Side-chain changes in a minibinder against DNA polymerase III subunit delta

The target was DNA polymerase III subunit delta from Bacillota.

Target sequence: MNFYLLYGTDTSIIGREIDIIKEKLSISDNDVIYYNIEDIQNVVDEALTISMFSANKLIVIDSTIYLSQKKDIENINLLENYFNNYNSNSYLVFVSNSDTIDSRKKLVKFINSNGTTKKVEANDEYLSDYVNDYLKKKNYKMSSMDINIFINRVGNNINNIKNELDKLMLYKIDDKVINNSDIMLLTEENTDNSVYDLVSALLKNNNSKAIKLYKDFVMNGIDLNQIIAIIASQIRLLFQVKRLYNSGKSNDEIAKILEFKSVYRVKYLLSDSYYYSEDTLIKYLSKLSNIDRDIKINNIDGNILLELFIAGKDY

Starting minibinder: MTKEEKREEQIKLKIELILEAEKELGEDDLYTLTFKVKGMIFENEEEAKEFVEEIVEKLKEEKK

Backbone model:
Amino acid sequence: MNFYLLYGTDTSIIGREIDIIKEKLSISDNDVIYYNIEDIQNVVDEALTISMFSANKLIVIDSTIYLSQKKDIENINLLENYFNNYNSNSYLVFVSNSDTIDSRKKLVKFINSNGTTKKVEANDEYLSDYVNDYLKKKNYKMSSMDINIFINRVGNNINNIKNELDKLMLYKIDDKVINNSDIMLLTEENTDNSVYDLVSALLKNNNSKAIKLYKDFVMNGIDLNQIIAIIASQIRLLFQVKRLYNSGKSNDEIAKILEFKSVYRVKYLLSDSYYYSEDTLIKYLSKLSNIDRDIKINNIDGNILLELFIAGKDY
Amino acid sequence: MTKEEKREEQIKLKIELILEAEKELGEDDLYTLTFKVKGMIFENEEEAKEFVEEIVEKLKEEKK
């Protein structure tokens, strides 16, 4: 089968399915090429190019705009012509980041008849099987009960699950048995750990790390108003946890008041609390408020204002 | 009281406190107070009042 269509809202699972195809076909990372379907001429040219030694290659085509957003693509007939006389060493994976696709498209009909179409979903059974297989390949053991606890704690993002499993495996390398206490000690609840890491770097005056993490948000296309809101929300959370802790509340009481699902979130948020005061957190909220207001009133490039803030510079 | 009802009560309380602070604060300072208070969860009405009063006093001191 030289043609695949993968669609779903979870890009991490789409990524894993691409990796499964790559491994099944024994294609190295260097032979995986990415295109947007808007570049249809380049897609066809790449597909027709015969590599040295006739190596198989995987061409991954982001097709969301064509298959799910119903936008017409100039020269789509070039792809249809390619299907009539395709290169058997070229494996094409069409991807749509949506829970629906337009079944009327000739591309969809062709792949349904001549390839593999798969809707990808991150349900509990899928995630449990992934965790079990990942650990089994490395000769680690975790009970089914603890796998469920792990997934409920970490969430349904496959890349985050893999990262948290790698941490557990490193910690438990000597006996290779992961239990509930290991999960509770080493894994973080399903929160955006990159936001925590950004704010933590900022509070510790590690501005170069904070800038790198900020730029990752920007490169991932997160809207500027969302970035301000995300940073502010994390700072408010740290403030509330620290203030309640300083007032004598237990970790259990703090989790109940702030409506956390797990007391380990309180422990995680407190882990760096020595590095900053309540007043420092309030001052950072004032700086963010000024930036938020200046963007709306003065029409200043918000990226510049936020970069200065992240770099620890006054505006 | 449900989780949703608690959240609605918190929103109403914050609006009342912000409107009262409007009598003492300029537009920029009111924006900052609102920015700090939104999204926070207070254990009770008295804690919310104390926090808002603390922020109002700090904002007034910065104008000296």
């Amino acid at each position: 089968m030289n043609f695949y269509l993968l669609y779903g809202t979870d890009t991490s699972i789409i990524g894993r399915e691409i990796d499964i195809i790559k491994e099944k076909l024994s294609i190295s990372d260097n032979d995986v090429i990415y295109y947007n379907i808007e570049d249809i001429q380049n897609v066809v040219d790449e597909a027709l190019t015969i590599s040295m030694f006739s190596a198989n290659k995987l061409i991954v085509i982001d097709s969301t705009i064509y298959l799910s957003q119903k936008k017409d693509i100039e020269n789509i007939n070039l792809l249809e012509n390619y299907f009539n006389n395709y290169n058997s060493n070229s494996y094409l994976v069409f991807v749509s980041n949506s829970d629906t696709i337009d079944s009327r498209k000739k591309l969809v009909k062709f792949i349904n008849s001549n390839g593999t179409t798969k809707k990808v979903e991150a349900n509990d059974e899928y995630l449990s099987d992934y965790v079990n297989d990942y650990l089994k390949k490395k000769n680690y053991k975790m009970s089914s009960m603890d796998i469920n606890i792990f997934i409920n704690r970490v969430g349904n993002n496959i890349n985050n699950i893999k990262n948290e499993l790698d941490k557990l495996m490193l910690y438990k390398i000597d006996d290779k048995v992961i239990n509930n206490s290991d999960i509770m000690l080493l894994t973080e609840e399903n929160t955006d750990n990159s936001v925590y890491d950004l704010v933590s770097a900022l509070l510790k005056n590690n501005n170069s790390k904070a800038i790198k993490l900020y730029k990752d948000f920007v490169m991932n296309g997160i809207d500027l108003n969302q970035i301000i809101a995300i940073i502010a929300s994390q700072i408010r959370l740290l403030f509330q946890v620290k203030r309640l802790y300083n007032s004598g509340k237990s970790n259990d009481e703090i989790a109940k008041i702030l409506e956390f699902k797990s007391v380990y979130r309180v422990k995680y948020l407190l882990s760096d609390s020595y590095y900053y005061s309540e007043d420092t957190l309030i001052k950072y909220l004032s700086k963010l408020s000024n930036i938020d207001r200046d963007i709306k009133i003065n029409n200043i490039d918000g990226n510049i204002l936020l970069e200065l803030f992240i770099a620890g510079k006054d505006y | 009281m449900t989780k949703e009802e608690k959240r609605e009560e918190q929103i109403k309380l914050k609006i009342e406190l912000i409107l009262e602070a409007e009598k003492e604060l300029g537009e920029d300072d009111l924006y900052t107070l609102t920015f700090k208070v939104k999204g926070m969860i207070f254990e009770n009405e008295e804690e919310a009042k104390e926090f808002v009063e603390e922020i109002v006093e700090k904002l007034k001191e910065e104008k000296k």

All structures and effects on binding reported here were computed, and should be read as plausible estimates rather than measurements.

The first candidate carried K6R, and predicted binding to the target became much better. Lys6, in the binder's first helix, had formed a salt bridge with Glu259 in a target loop. Arg6 kept that bridge and added a hydrogen bond to the backbone of target Ile257, probably because its guanidinium group can donate bonds in several directions. Elsewhere, binder Ile55 came into contact with target Ile282, which may also have helped. This candidate became the incumbent.

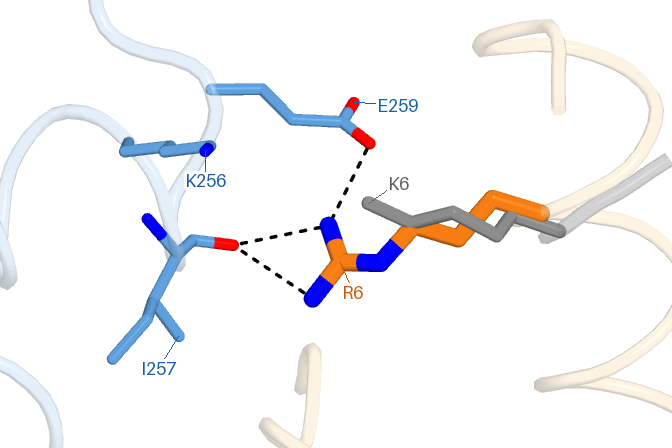
K6R near target Lys256, Ile257 and Glu259, with the old side chain in gray, the new one in orange and target residues in blue. Throughout, dashed lines are the polar contacts of just the one model drawn; a bond that most other predictions lack is treated as absent in the text.

Applied to the incumbent, Y31Q was predicted to be detrimental to binding. Tyr31, in the binder's second helix, had hydrogen-bonded to target Asp292 and rested against both that residue and Arg293. Gln31 only grazed target Ser289 and Arg293. Glutamine can also donate a hydrogen bond, but it apparently lacked the reach and broad surface of the ring. Tyr31 was retained.

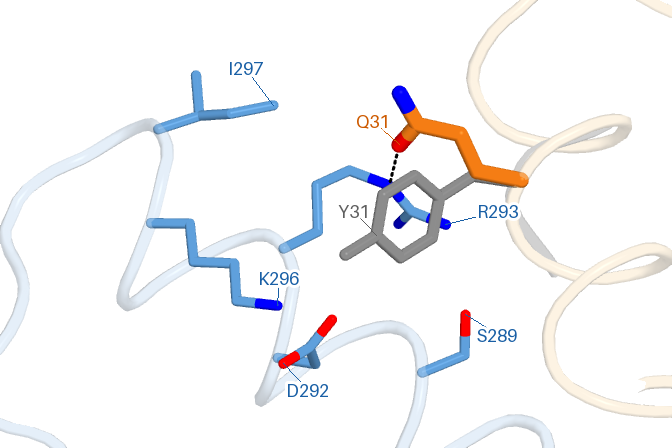
Y31Q beside target Ser289, Asp292, Arg293, Lys296 and Ile297.

For I55K, predicted affinity went sharply down. Ile55, in the binder's third helix, had made a hydrophobic contact with target Ile282, whereas the lysine variant could not be placed reliably on the target. Putting a charge into a nonpolar contact was a plausible cause, though there were no dependable new contacts to confirm it. The change was dropped.

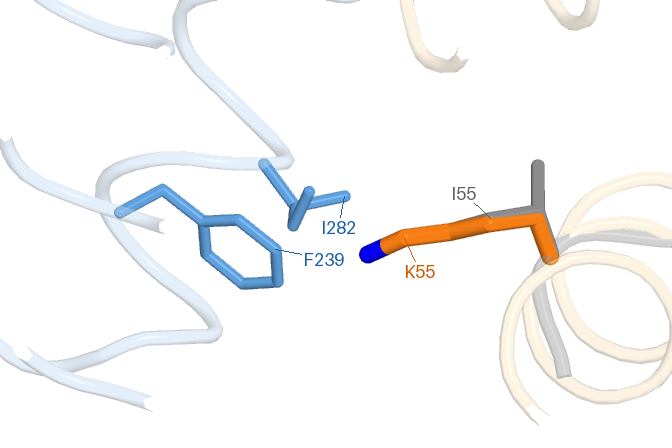
I55K laid onto the incumbent's pose, with target Phe239 and Ile282.

With F35N, modelled binding became much worse. From the binder's second helix, Phe35 had nestled among target Ile228, Ala232, Leu285, Leu288, Ser289 and Asp292, while its backbone hydrogen-bonded to Arg236. The asparagine variant yielded no trustworthy arrangement of the complex. A small polar amide presumably could not fill this largely hydrophobic pocket, and the incumbent stood.

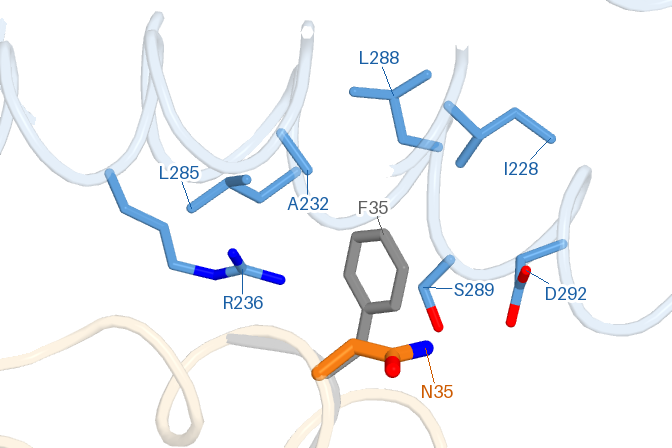
F35N superimposed on the incumbent's pose, among target Ile228, Ala232, Arg236, Leu285, Leu288, Ser289 and Asp292.

The change I55Y was predicted to be strongly detrimental. In place of the contact between binder Ile55 and target Ile282, the binding mode again became uncertain. Tyrosine is uncharged, so charge alone could not account for both results at this position. Lysine and tyrosine are both longer than isoleucine and end in polar groups, which suggested that the site suited a compact nonpolar side chain. Ile55 stayed.

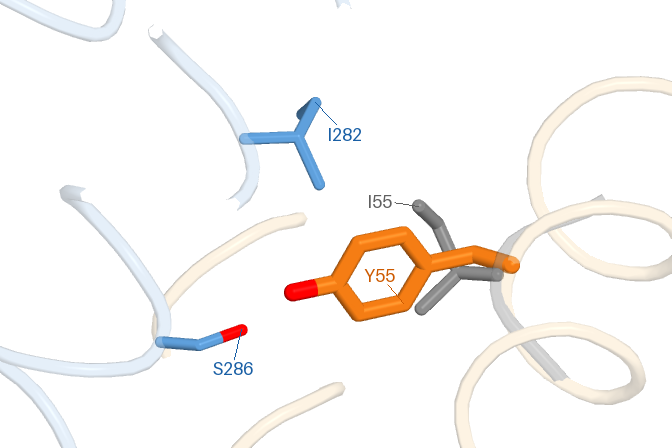
I55Y laid onto the incumbent's pose, next to target Ile282 and Ser286.

For M40W, computed affinity fell steeply. Met40, in the binder loop between the second and third helices, had lain against target Arg236, Phe239 and Gln240. Trp40 kept the contacts with Phe239 and Gln240 but lost Arg236, possibly because a rigid ring could not follow the surface as the flexible methionine had. A close approach of like charges between binder Lys38 and target Arg236 also disappeared, but any relief was evidently insufficient. The candidate was set aside.

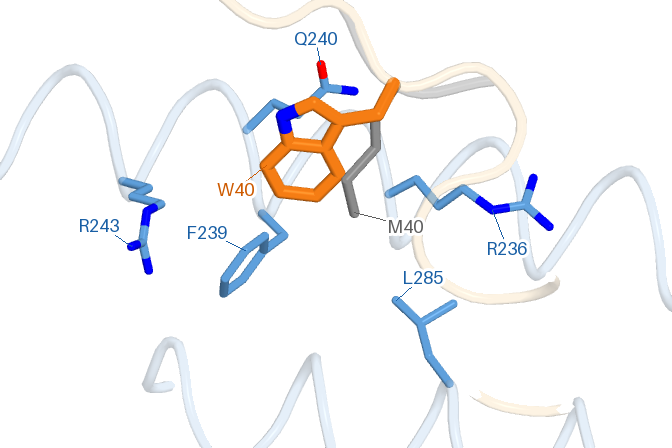
M40W with target Arg236, Phe239, Gln240, Arg243 and Leu285.

When it came to M40H, predicted binding also became much worse. His40 likewise touched target Phe239 and Gln240 but not Arg236, and binder Phe35 lost its contact with target Ile228. Histidine is much smaller than tryptophan, so bulk alone was an unlikely explanation. Both results pointed instead to the value of a flexible, unbranched chain that could reach Arg236, and Met40 was kept.

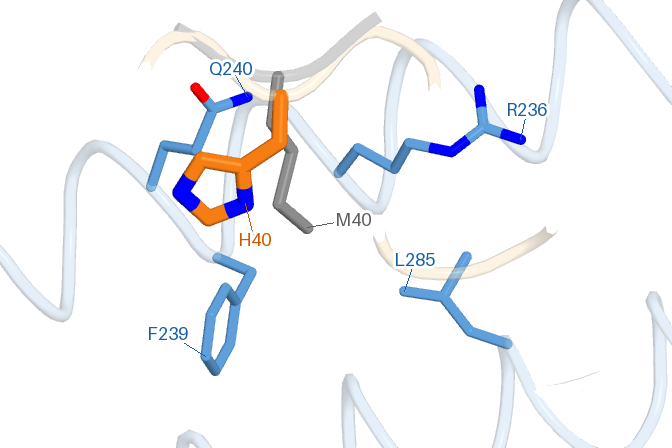
M40H with target Arg236, Phe239, Gln240 and Leu285.

In the next candidate, Y31E was predicted to be highly detrimental to binding. Binder Tyr31 had engaged target Asp292 and Arg293, but with glutamate no reliable complex emerged. Like glutamine, glutamate removed the aromatic ring. It would also have put a negative charge near Asp292 in place of a hydrogen-bond donor, which may explain the larger penalty. The incumbent was unchanged.

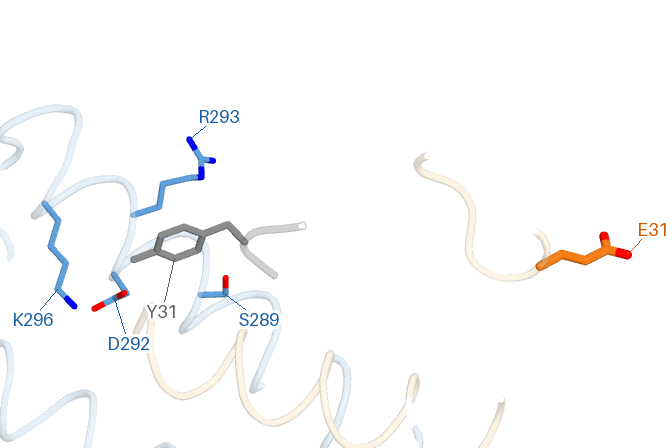
Y31E superimposed on the incumbent's pose, near target Ser289, Asp292, Arg293 and Lys296.

For E47S, predicted affinity went up. Glu47, in the binder's third helix, had only brushed target Leu244, and Ser47 made no persistent contact with the target. The contacts therefore did not explain the gain. This candidate, carrying K6R/E47S, became the incumbent.

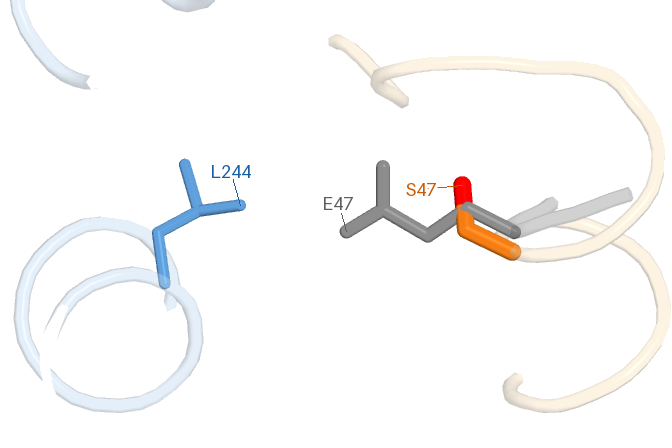
E47S near target Leu244.

With K36I/I41L, modelled binding became better. In the binder's second helix, Lys36 had contacted target Ile282, Leu285 and Ser286 and hydrogen-bonded to the serine. Ile36 gave up Ser286, stayed against Ile282 and Leu285, and gained a hydrogen bond from its backbone to target Arg236. In the binder loop, Leu41 preserved the backbone hydrogen bond to target Gln240 and the contact with Leu258 that Ile41 had made, and also reached Glu259. A nonpolar residue at position 36 plausibly suited its hydrophobic neighbors, but this comparison could not separate the two changes. Both were carried forward.

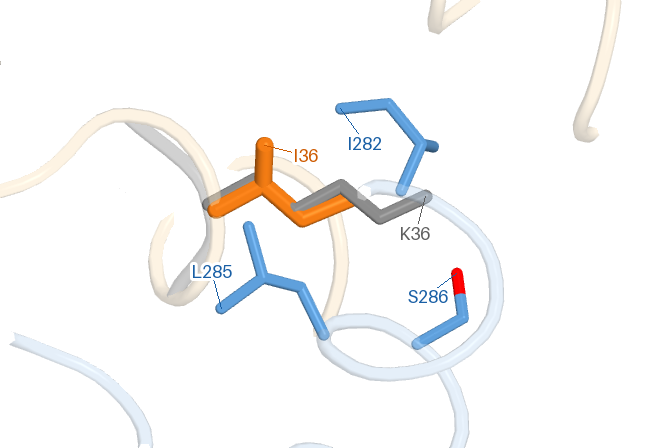
K36I against target Ile282, Leu285 and Ser286.

Applied to the new incumbent, L19K/L41I was predicted to be about neutral. Position 19, in the binder's first helix, had no lasting contact with the target as either leucine or lysine. Restoring Ile41 removed the contact with target Glu259 while preserving those with Gln240 and Leu258. This hinted that K36I had mattered more in the preceding gain, although effects at positions 19 and 41 could have offset each other. Neither change was adopted.

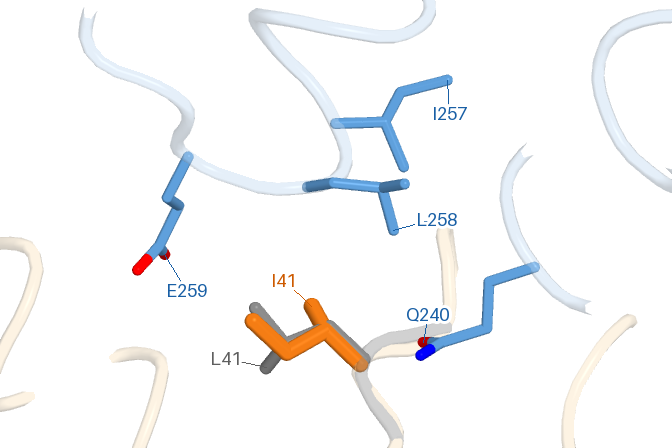
L41I with target Gln240, Ile257, Leu258 and Glu259.

For K3P, computed affinity was essentially flat. Binder Lys3 had leaned on target Glu259, which Pro3 scarcely reached. Proline is often tolerated in the first turn of a helix, and the salt bridges from binder Arg6 and Arg7 to Glu259 may have made this contact dispensable. The incumbent kept Lys3.

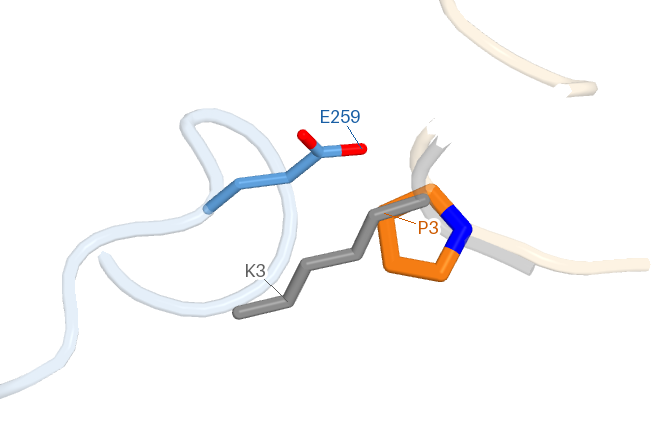
K3P near target Glu259.

In the case of G39R/F42V, predicted binding became much worse. Both positions lay in the binder's interface loop, where Gly39 had made no consistent target contact and Phe42 had only skimmed target Ile257. The variant's position on the target was uncertain, and those sparse contacts did not explain the loss. Glycine may have permitted a necessary turn, arginine may have been repelled by target Arg236, or Phe42 may have supported the binder's own fold. Neither change could be singled out, and both were discarded.

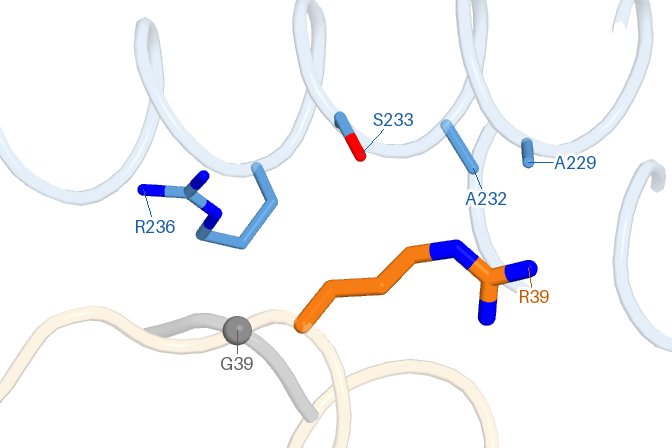
G39R laid onto the incumbent's pose, with target Ala229, Ala232, Ser233 and Arg236.

The change D28N was predicted to be roughly neutral for binding. Asp28, in the binder's second helix, had lain against target Arg293 and formed a salt bridge with it. Asn28 maintained the contact and made a hydrogen bond instead, suggesting that a polar partner of this size sufficed without a full charge. Asp28 was retained.

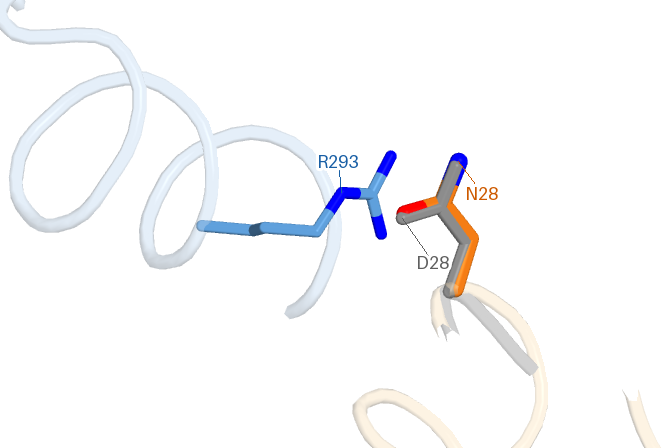
D28N beside target Arg293.

The best design overall carried K6R/K36I/I41L/E47S. It was predicted to bind far better than the starting minibinder, and its interface was modelled with confidence.

Final sequence: MTKEERREEQIKLKIELILEAEKELGEDDLYTLTFIVKGMLFENEESAKEFVEEIVEKLKEEKK

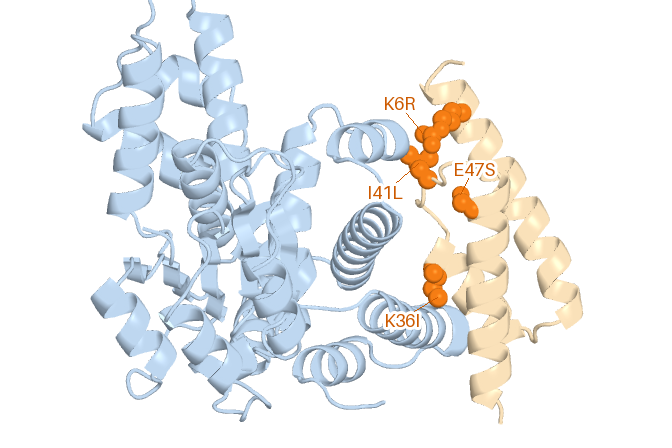
The whole final complex, with the target in pale blue, the binder in pale orange and the side chains changed by K6R/K36I/I41L/E47S as orange spheres.

Taken together, the predictions favored a closely fitted hydrophobic center. On the binder, this meant an aromatic Phe35 in the pocket lined by target Ile228, Ala232, Leu285 and Leu288, a flexible Met40 across target Arg236, Phe239 and Gln240, and a compact Ile55 against target Ile282, probably assisted by Ile36. Binder position 31 was best served by tyrosine, with its ring and its hydrogen bond to target Asp292. Position 41 appeared to accept leucine or isoleucine, either of which kept the backbone bond to target Gln240.

Around that center, the predictions favored arginine at binder position 6, engaging target Glu259 and the Ile257 backbone, and, for reasons that remained unclear, serine over glutamate at position 47. Binder Arg7, Glu43, Glu54 and Lys58 formed salt bridges with target Glu259, Lys249, Arg243 and Asp279, respectively, but were never varied, while positions 3 and 28 tolerated the changes tried. The predictions argued against replacing the rings at binder positions 31 and 35 with smaller polar groups, placing rigid rings at 40 or long polar-tipped chains at 55, and making the paired loop change G39R/F42V.